The starting design was a 116-residue nanobody, modelled against an Asp23/Gls24 family envelope stress response protein from Actinomycetota, or possibly one domain of it.

Target sequence: MVSLKGRKIERGGIIVVTKKKATFIEEKGVRVEIAESVIAATAIENISDIPGIAGFRDGKIDKVVGRLARGKPTKSVIVTPKEKELVDVDLYLVVQPRVSIPKISNSVKKLIKENIQTLTKVNVDNTIIHVSGIDISKS

Starting nanobody: QVQLVESGGGLVQPGGRLRLSCAASGFVSRFPVAQWYRQSPGTERELVAAIILKISSTDYGDSVKGRFTISRDNAKTTVYLEMNSLKPEDTATYYCSARRRRRDYWGRGTQVTVSS

Here is the predicted structure of the unmutated complex.
């Protein structure tokens, strides 16, 4: 009949342990936790190859990728855990002149969802594409 | 090592059609973006069409919208350019390009000539 419960201090108040949400997947009884920087790096794979993308708000693409590879957050890609296996993604882009912002944003949203879901099995709830600027320089 | 081989070019009359193929080989057959460019003598290379392979999203140069279609073989690394309602100004060497990490890899090109 014995089951072990977590201990609570009941007299004078309730201690509520609030755990920061974590992104994880479970398969065959194995829990795999996935760091937000890994999901962010996964999300932006190949986005710089889409015609009309000039970069990210934080600057050059290689800099953003390098920060994520070191496990550091960036202002350009924000992954917000929601529930088990579910995240929101905010992406801050700089685009080239004369691009269709609606079309490029739709392609980016589709690619982010495909990248995250295919490679990590984490689901994407909302994706917001923030067009932070236009790069008028020629490369 | 990357190798891209275009085929399907030739001589065609105005109003005609052609289908170009681009076959990729080697370890780079899974490039995320494939493109078609064209170039006439004395001009710069011009983007004709692009496809984001993972999501099949396409884009076209203004001069070819509605006449050209880029597509791919789902099971293979072949990318196509279907060209309809061809005009003399479509005469050019057509190049296939694969793009990854902002680097472009190019084929040798195939000639398309639209003439009476």
């Amino acid at each position: 009949m014995v089951s072990l419960k977590g201990r609570k201090i009941e007299r004078g108040g309730i201690i509520v342990v609030t755990k920061k949400k974590a992104t994880f997947i479970e398969e065959k009884g194995v829990r795999v936790e996935i760091a937000e920087s890994v999901i962010a790096a996964t999300a932006i794979e190949n986005i710089s190859d889409i015609p009309g993308i000039a970069g990210f708000r934080d600057g050059k693409i290689d800099k953003v990728v390098g920060r994520l590879a070191r496990g550091k957050p960036t202002k350009s890609v924000i992954v917000t855990p929601k529930e088990k296996e579910l995240v929101d993604v905010d992406l801050y882009l700089v685009v080239q002149p004369r691009v269709s912002i609606p079309k490029i944003s739709n392609s980016v949203k589709k690619l982010i969802k495909e990248n995250i879901q295919t490679l990590t099995k984490v689901n994407v709830d909302n994706t917001i594409i923030h067009v932070s600027g236009i790069d008028i320089s020629k490369s | 090592q990357v190798q891209l081989v275009e085929s399907g070019g030739g001589l065609v009359q105005p109003g005609g059609r052609l289908r170009l193929s681009c076959a990729a080989s080697g370890f780079v057959s899974r490039f995320p973006v494939a493109q078609w460019y064209r170039q006439s003598p004395g001009t710069e290379r011009e983007l004709v069409a692009a496809i984001i392979l993972k999501i099949s999203s396409t884009d076209y140069g203004d001069s070819v919208k509605g006449r050209f279609t880029i597509s791919r073989d789902n099971a293979k690394t072949t990318v196509y350019l279907e060209m309809n309602s061809l005009k003399p100004e479509d005469t050019a060497t057509y190049y296939c390009s694969a793009r990854r990490r902002r680097r472009d890899y190019w084929g040798r090109g195939t000639q398309v000539t639209v003439s009476s």

Residues are numbered sequentially along each chain, without an antibody numbering scheme. All three binding loops touched the target. Pro32 and Val33 of CDR1 and Arg99, Arg101 and Arg102 of CDR3 gathered around target Asp49, with Arg102 also reaching target Asp62. CDR2 met target Ile50 through Ile52 and lay along the helical surface from target Lys103 to Asn115.

Every structure and every effect on binding described here came from computation, not from experiment. Each round mutated the best design so far, called the baseline, and was compared with it.

## Round 1: position 32

The CDR1 mutation p.Pro32Ser was predicted to be advantageous. Proline had rested against target Asn46 and Asp49 but had no hydrogen to donate to either. Serine kept both contacts and hydrogen-bonded to Asp49, while binder Arg99 gained a bond to that residue's backbone. A small hydroxyl donor apparently suited this acidic spot, and Ser32 entered the baseline.

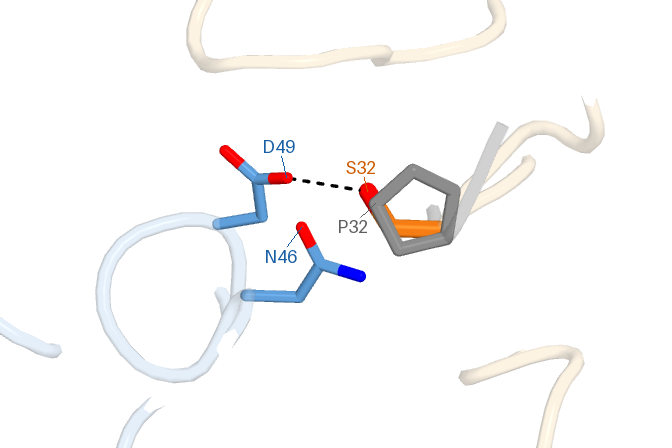
The mutation p.Pro32Ser beside target Asn46 and Asp49, with the old side chain in gray, the new one in orange and target residues in blue. In every panel, a dashed line is a polar contact in that particular model; a bond that most other predictions lack is treated as absent in the text.

## Round 2: position 55

With p.Ile55Leu in CDR2, the design was inferior by the score. Isoleucine had lain against target Ser107, Lys110, Leu111 and Glu114. Leucine reached only Lys110 and Leu111, and binder Ser57 lost its hydrogen bond to Ser107. Since these side chains are isomers, the position of the branch probably mattered. Ile55 stayed.

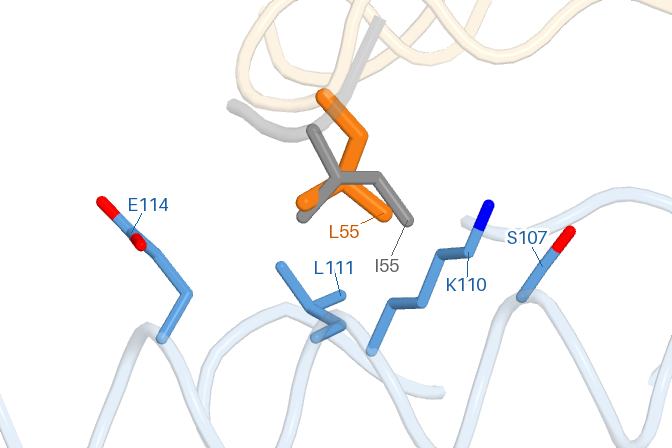
The mutation p.Ile55Leu with target Ser107, Lys110, Leu111 and Glu114.

## Round 3: position 57

The design carrying p.Ser57Asp was expected to be a stronger binder. Aspartate preserved serine's hydrogen bond to target Ser107, and also settled against target Lys110 and formed a salt bridge with it. The likely benefit was a complementary charge gained without giving up an existing bond. Asp57 was carried forward.

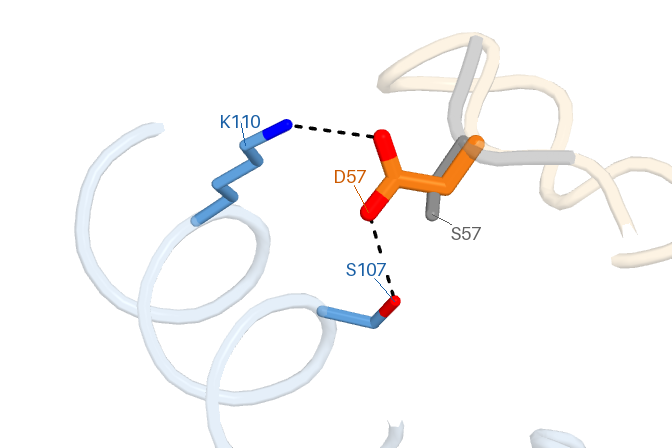
The mutation p.Ser57Asp with target Ser107 and Lys110.

## Round 4: position 32

The mutation p.Ser32Asn was predicted to be tolerated, with little change either way. Asparagine's amide hydrogen-bonded to target Asn46 as well as Asp49, but binder Arg99 lost its bond to the Asp49 backbone. The gain and loss may have cancelled, and the baseline kept serine.

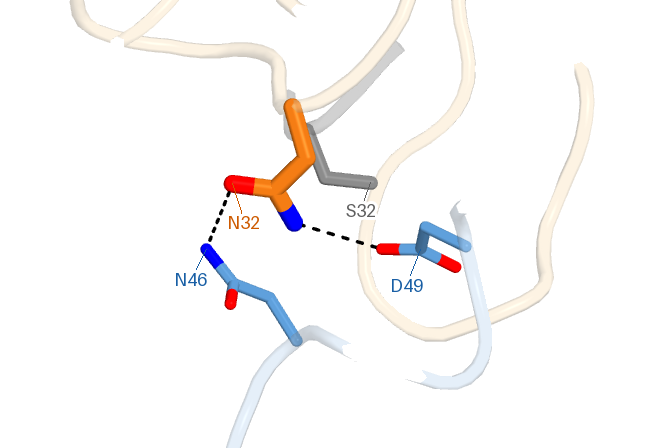
The mutation p.Ser32Asn with target Asn46 and Asp49.

## Round 5: position 57

Reversing the charge with p.Asp57Arg was predicted to be severely damaging. Arginine still hydrogen-bonded to target Ser107, but the packing and salt bridge with target Lys110 disappeared. A positive side chain near target Lys103 and Lys110 was presumably repelled, which agreed with the preference for aspartate over neutral serine. Asp57 remained.

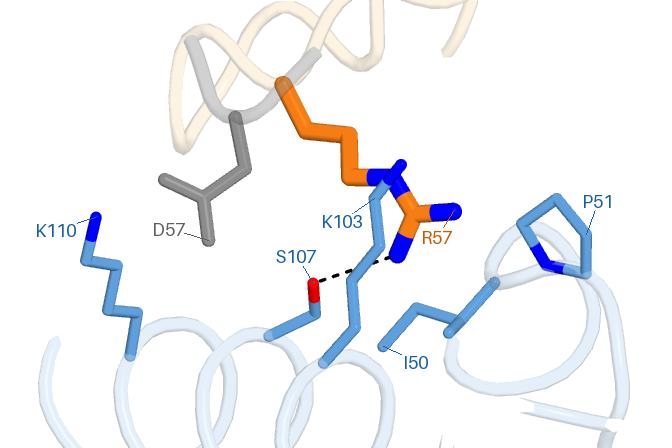
The mutation p.Asp57Arg with target Ile50, Pro51, Lys103, Ser107 and Lys110.

## Round 6: position 32

The p.Ser32Gln variant was expected to be a weaker binder. Glutamine still touched target Asn46 and Asp49 but lacked serine's hydrogen bond to Asp49, and a new bond from binder Arg102 to target Ser48 did not compensate. One methylene longer than asparagine, glutamine may have held its amide too far out. The mutation was dropped.

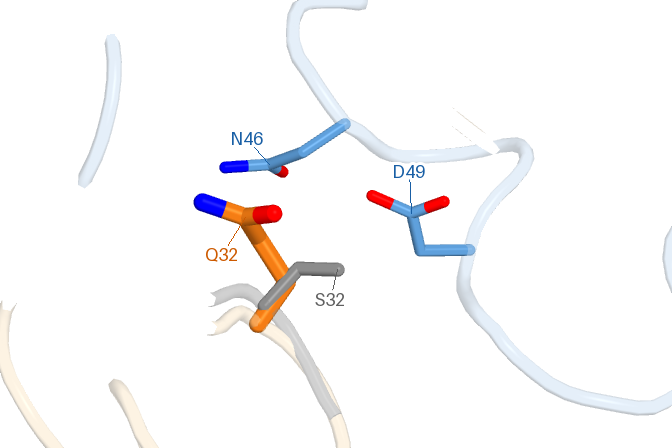
The mutation p.Ser32Gln with target Asn46 and Asp49.

## Round 7: positions 54 and 58

Together, p.Lys54Trp and p.Thr58Lys made the design far inferior by the score. In the baseline, Lys54 lay against target Leu111 and Glu114 and hydrogen-bonded to Asn115, while the backbone of Thr58 bonded to target Lys103. The double mutant could not be placed reliably on the target, so its contacts were unknown. Bulk at 54 or added positive charge near Lys103 might have been responsible, but the round could not separate them. Neither was kept.

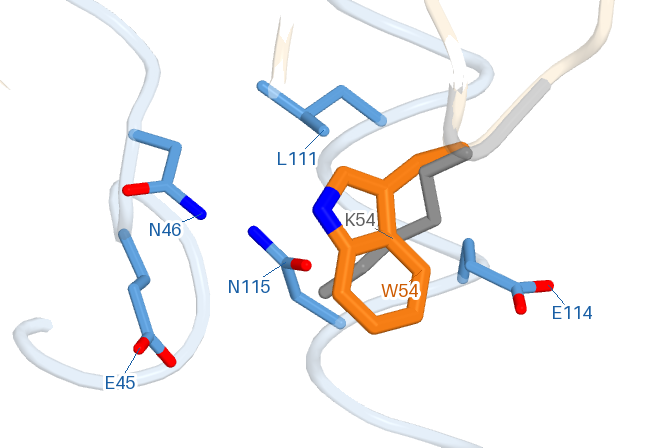
The mutation p.Lys54Trp with target Glu45, Asn46, Leu111, Glu114 and Asn115.

## Round 8: positions 28 and 101

The pair p.Val28Ile and p.Arg101Asn left the design essentially level by the score. Neither valine nor isoleucine at 28 made lasting contact with the target. Arg101 had hydrogen-bonded through its backbone to target Asp49, whereas asparagine only grazed Asn46 and Asp49. That bond may have been dispensable, although offsetting effects of the two mutations could not be excluded. The baseline was unchanged.

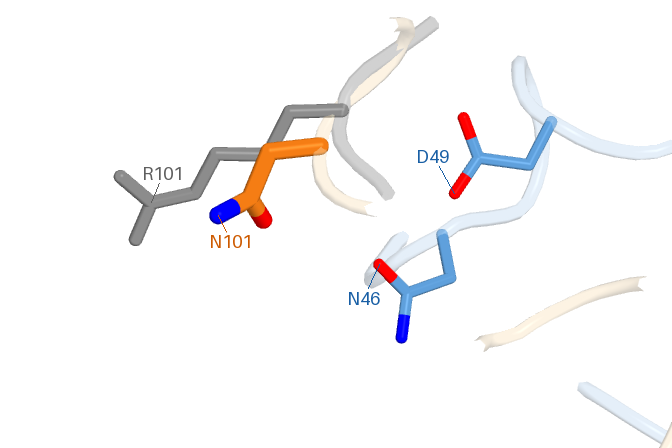
The mutation p.Arg101Asn with target Asn46 and Asp49.

## Round 9: position 32

With p.Ser32Arg, the nanobody was expected to be a much weaker binder. Serine had fitted against target Asn46 and Asp49, but the arginine variant gave no trustworthy model of the complex. Although arginine could in principle pair with aspartate, this result and the one for glutamine suggested that long side chains fitted poorly here. Ser32 was retained.

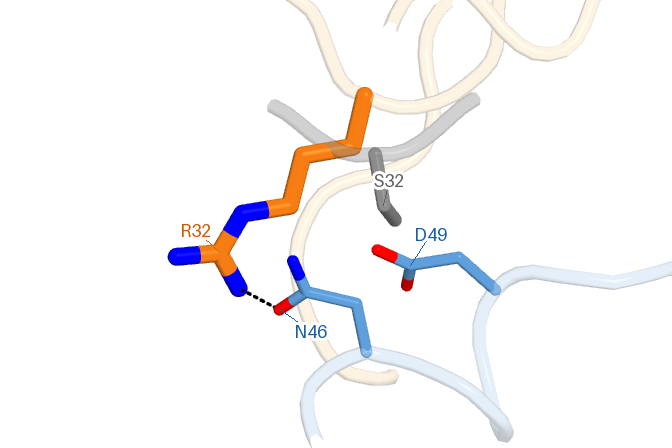
The mutation p.Ser32Arg with target Asn46 and Asp49.

## Round 10: positions 28 and 32

Combining p.Val28Ile with p.Ser32Thr gave a design that was superior by the score. Threonine reproduced serine's contacts with target Asn46 and Asp49, including the hydrogen bond to Asp49, and residue 28 again had no persistent partner. Both mutations added a little bulk, which might have steadied CDR1, but the contacts did not explain the gain and neither mutation was tested alone. Both joined the baseline.

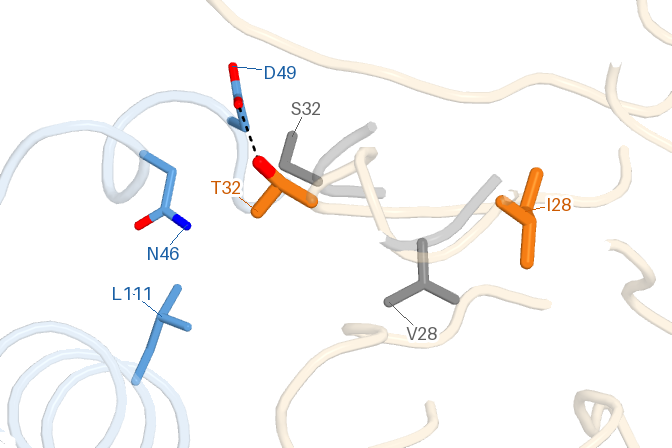
The mutations p.Ser32Thr and p.Val28Ile with target Asn46, Asp49 and Leu111.

## Round 11: position 58

The mutation p.Thr58Trp was predicted to be damaging. The backbone hydrogen bond to target Lys103 survived, but neighboring contacts shifted. Binder Asp57 switched its salt bridge from target Lys110 to Lys103, and binder Ile55 left target Ser107 and touched Glu114, which it no longer reached in this baseline. The large indole seemed to act indirectly, by disturbing how CDR2 sat. Thr58 stayed.

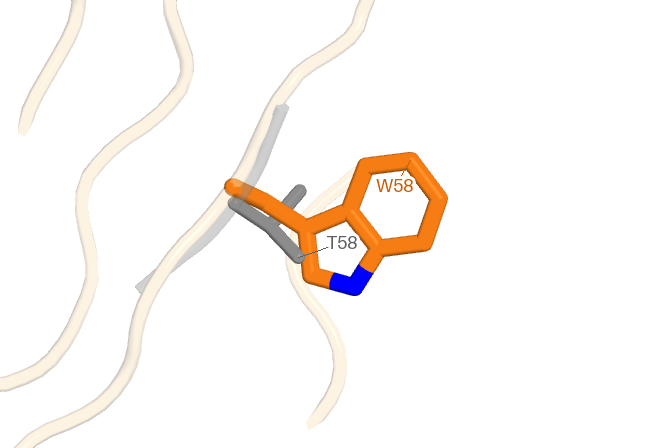
The mutation p.Thr58Trp, with no target residue near enough to be drawn.

## Round 12: position 35

Introducing p.Gln35Phe in CDR1 was predicted to be advantageous. Glutamine had only brushed target Pro51, whereas phenylalanine packed against it. Aromatic faces pair well with proline rings, so the gain probably came from covering a nonpolar loop residue that the polar amide had left largely unused. Phe35 became part of the baseline.

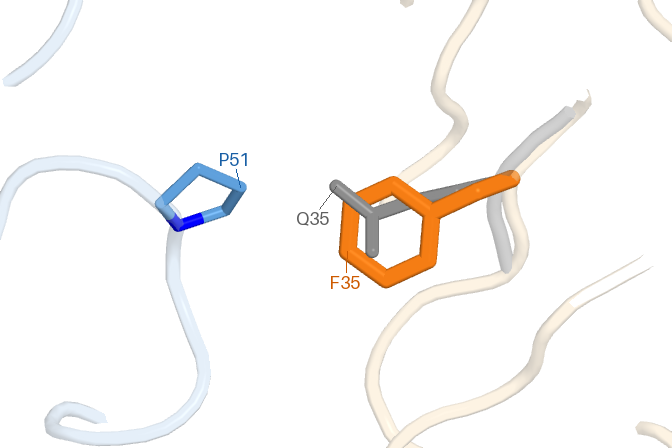
The mutation p.Gln35Phe with target Pro51.

## Round 13: position 54

The p.Lys54Tyr design was far inferior by the score. Tyrosine kept the contact with target Leu111 but lost both the packing on Glu114 and the hydrogen bond to Asn115. Lysine's flexible chain and charged tip could apparently serve nonpolar and polar neighbors at once, as a rigid ring could not. This was consistent with round 7, without proving that tryptophan caused that result. Lys54 was kept.

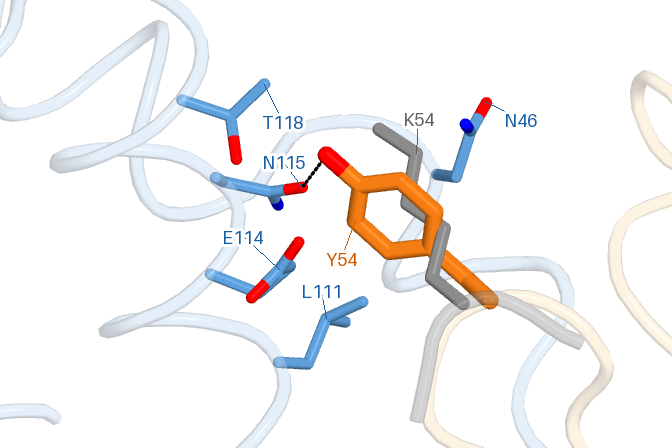
The mutation p.Lys54Tyr with target Asn46, Leu111, Glu114, Asn115 and Thr118.

## Round 14: position 102

In CDR3, p.Arg102Tyr was expected to yield a weaker binder. Tyrosine preserved the packing on target Ser48 and Ile61 and the backbone hydrogen bond to Asp49. What disappeared was the salt bridge with target Asp62, which pointed to arginine's charge as the useful feature. Arg102 remained.

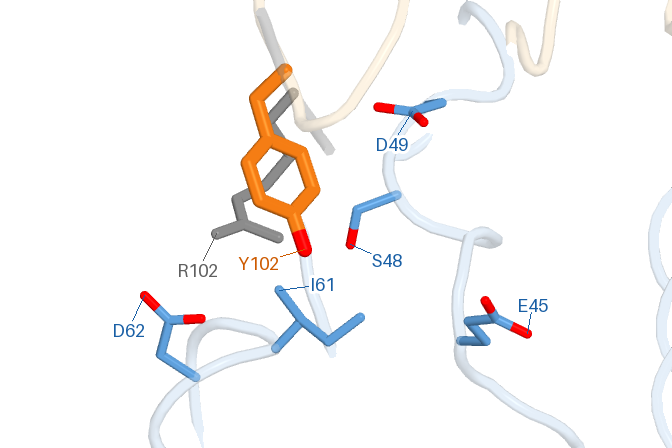
The mutation p.Arg102Tyr with target Glu45, Ser48, Asp49, Ile61 and Asp62.

## Round 15: positions 35 and 56

The combination of p.Phe35Gln and p.Ser56Asp was predicted to be damaging. Restoring glutamine reduced the packing on target Pro51 to a glancing touch, while neither serine nor aspartate at 56 engaged the target consistently. Round 12 had tested position 35 alone, making the loss of phenylalanine the likely cause, though the effect of Asp56 remained uncertain. Both mutations were discarded.

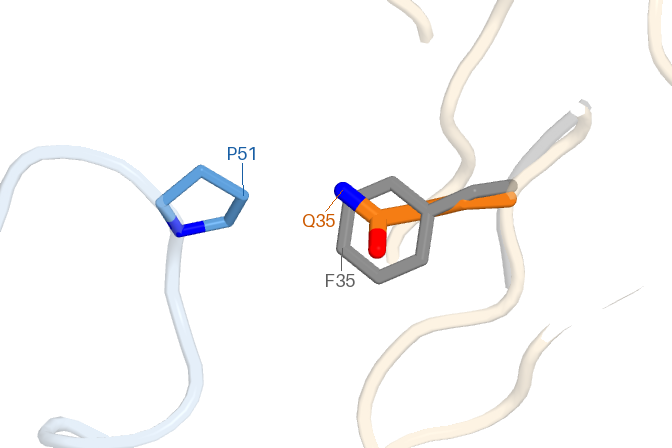
The mutation p.Phe35Gln with target Pro51.

## Round 16: position 55

With p.Ile55Phe, the design was inferior by the score. The ring kept target Lys110 and Leu111 and reached Glu114, but left Ser107. Binder Lys54 gained a salt bridge to Glu114 while losing its contacts with Leu111 and Asn115, and binder Asp59 no longer packed on target Lys103. Like leucine, phenylalanine lost Ser107 and unsettled its neighbors, suggesting that isoleucine's β-branched shape fitted this surface better. Ile55 stayed.

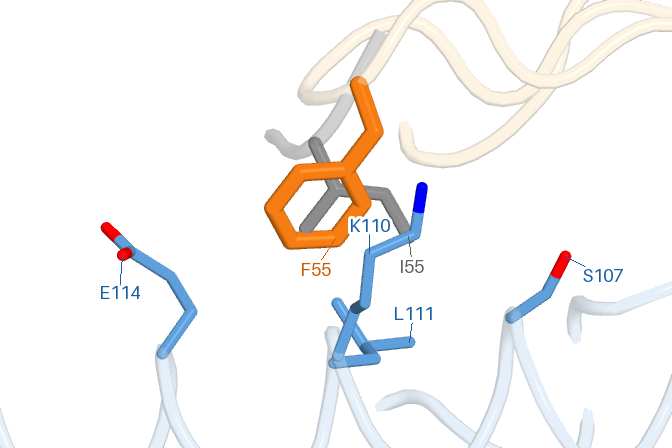
The mutation p.Ile55Phe with target Ser107, Lys110, Leu111 and Glu114.

## Round 17: position 33

The mutation p.Val33Thr was predicted to be strongly damaging. Valine in this baseline packed against target Asp49 and Pro51. Threonine kept Pro51 but traded the packing on Asp49 for a hydrogen bond to its backbone, and binder Arg99 lost its own bond to that backbone. The hydroxyl may have displaced Arg99 while making a snug nonpolar contact more polar, a costly exchange despite the near-identical shape. Val33 was retained.

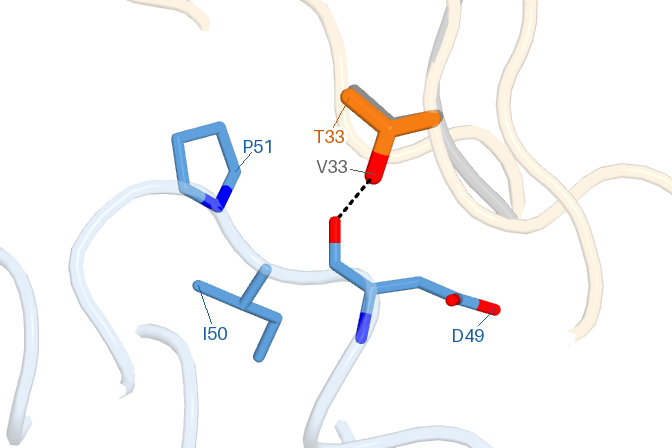
The mutation p.Val33Thr with target Asp49, Ile50 and Pro51.

## The final design and the target's preferences

The best design was the baseline established in round 12, which differed from the start by p.Val28Ile, p.Pro32Thr, p.Gln35Phe and p.Ser57Asp. It was far superior to the start by the score, and its interface was predicted with confidence.

Final nanobody: QVQLVESGGGLVQPGGRLRLSCAASGFISRFTVAFWYRQSPGTERELVAAIILKISDTDYGDSVKGRFTISRDNAKTTVYLEMNSLKPEDTATYYCSARRRRRDYWGRGTQVTVSS

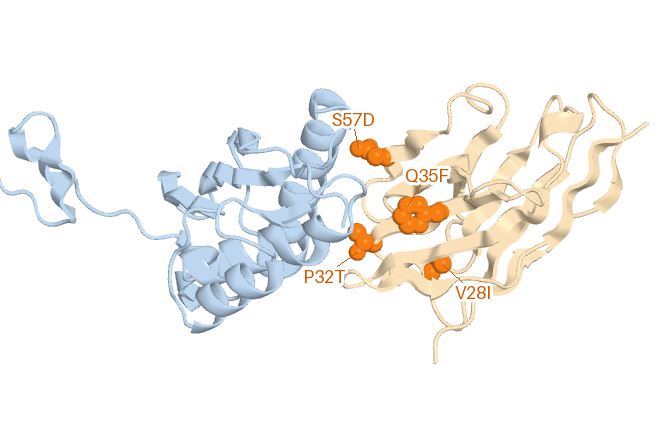
The whole final complex, with the target in pale blue, the binder in pale orange and the side chains that differ from the start as orange spheres.

Around target Asn46 and Asp49, the predictions favored a short hydrogen-bond donor at binder position 32: serine, asparagine or, alongside Ile28, threonine. Beside target Pro51 they favored nonpolar side chains, valine at 33 and phenylalanine at 35. In CDR3, a positive charge at 102 was preferred opposite target Asp62. Arg99 on target Asp49 and Ile52 on target Ile50 also formed part of the interface, but neither was mutated.

Along the target helix, the predictions favored lysine at binder position 54 to span Leu111, Glu114 and Asn115, isoleucine at 55 against Ser107, Lys110 and Leu111, and aspartate at 57 to pair with Ser107 and Lys110. Threonine was preferred over tryptophan at 58, whose backbone bonded to target Lys103. The untested Asp59 also formed a salt bridge with that lysine in the final model.

The predictions argued against long side chains at 32, polar replacements at 33 or 35, a positive charge at 57, leucine at 55, and aromatic rings at 54, 55, 58 or 102. A new hydrogen bond or salt bridge was no guarantee of improvement when it came at the expense of neighboring contacts.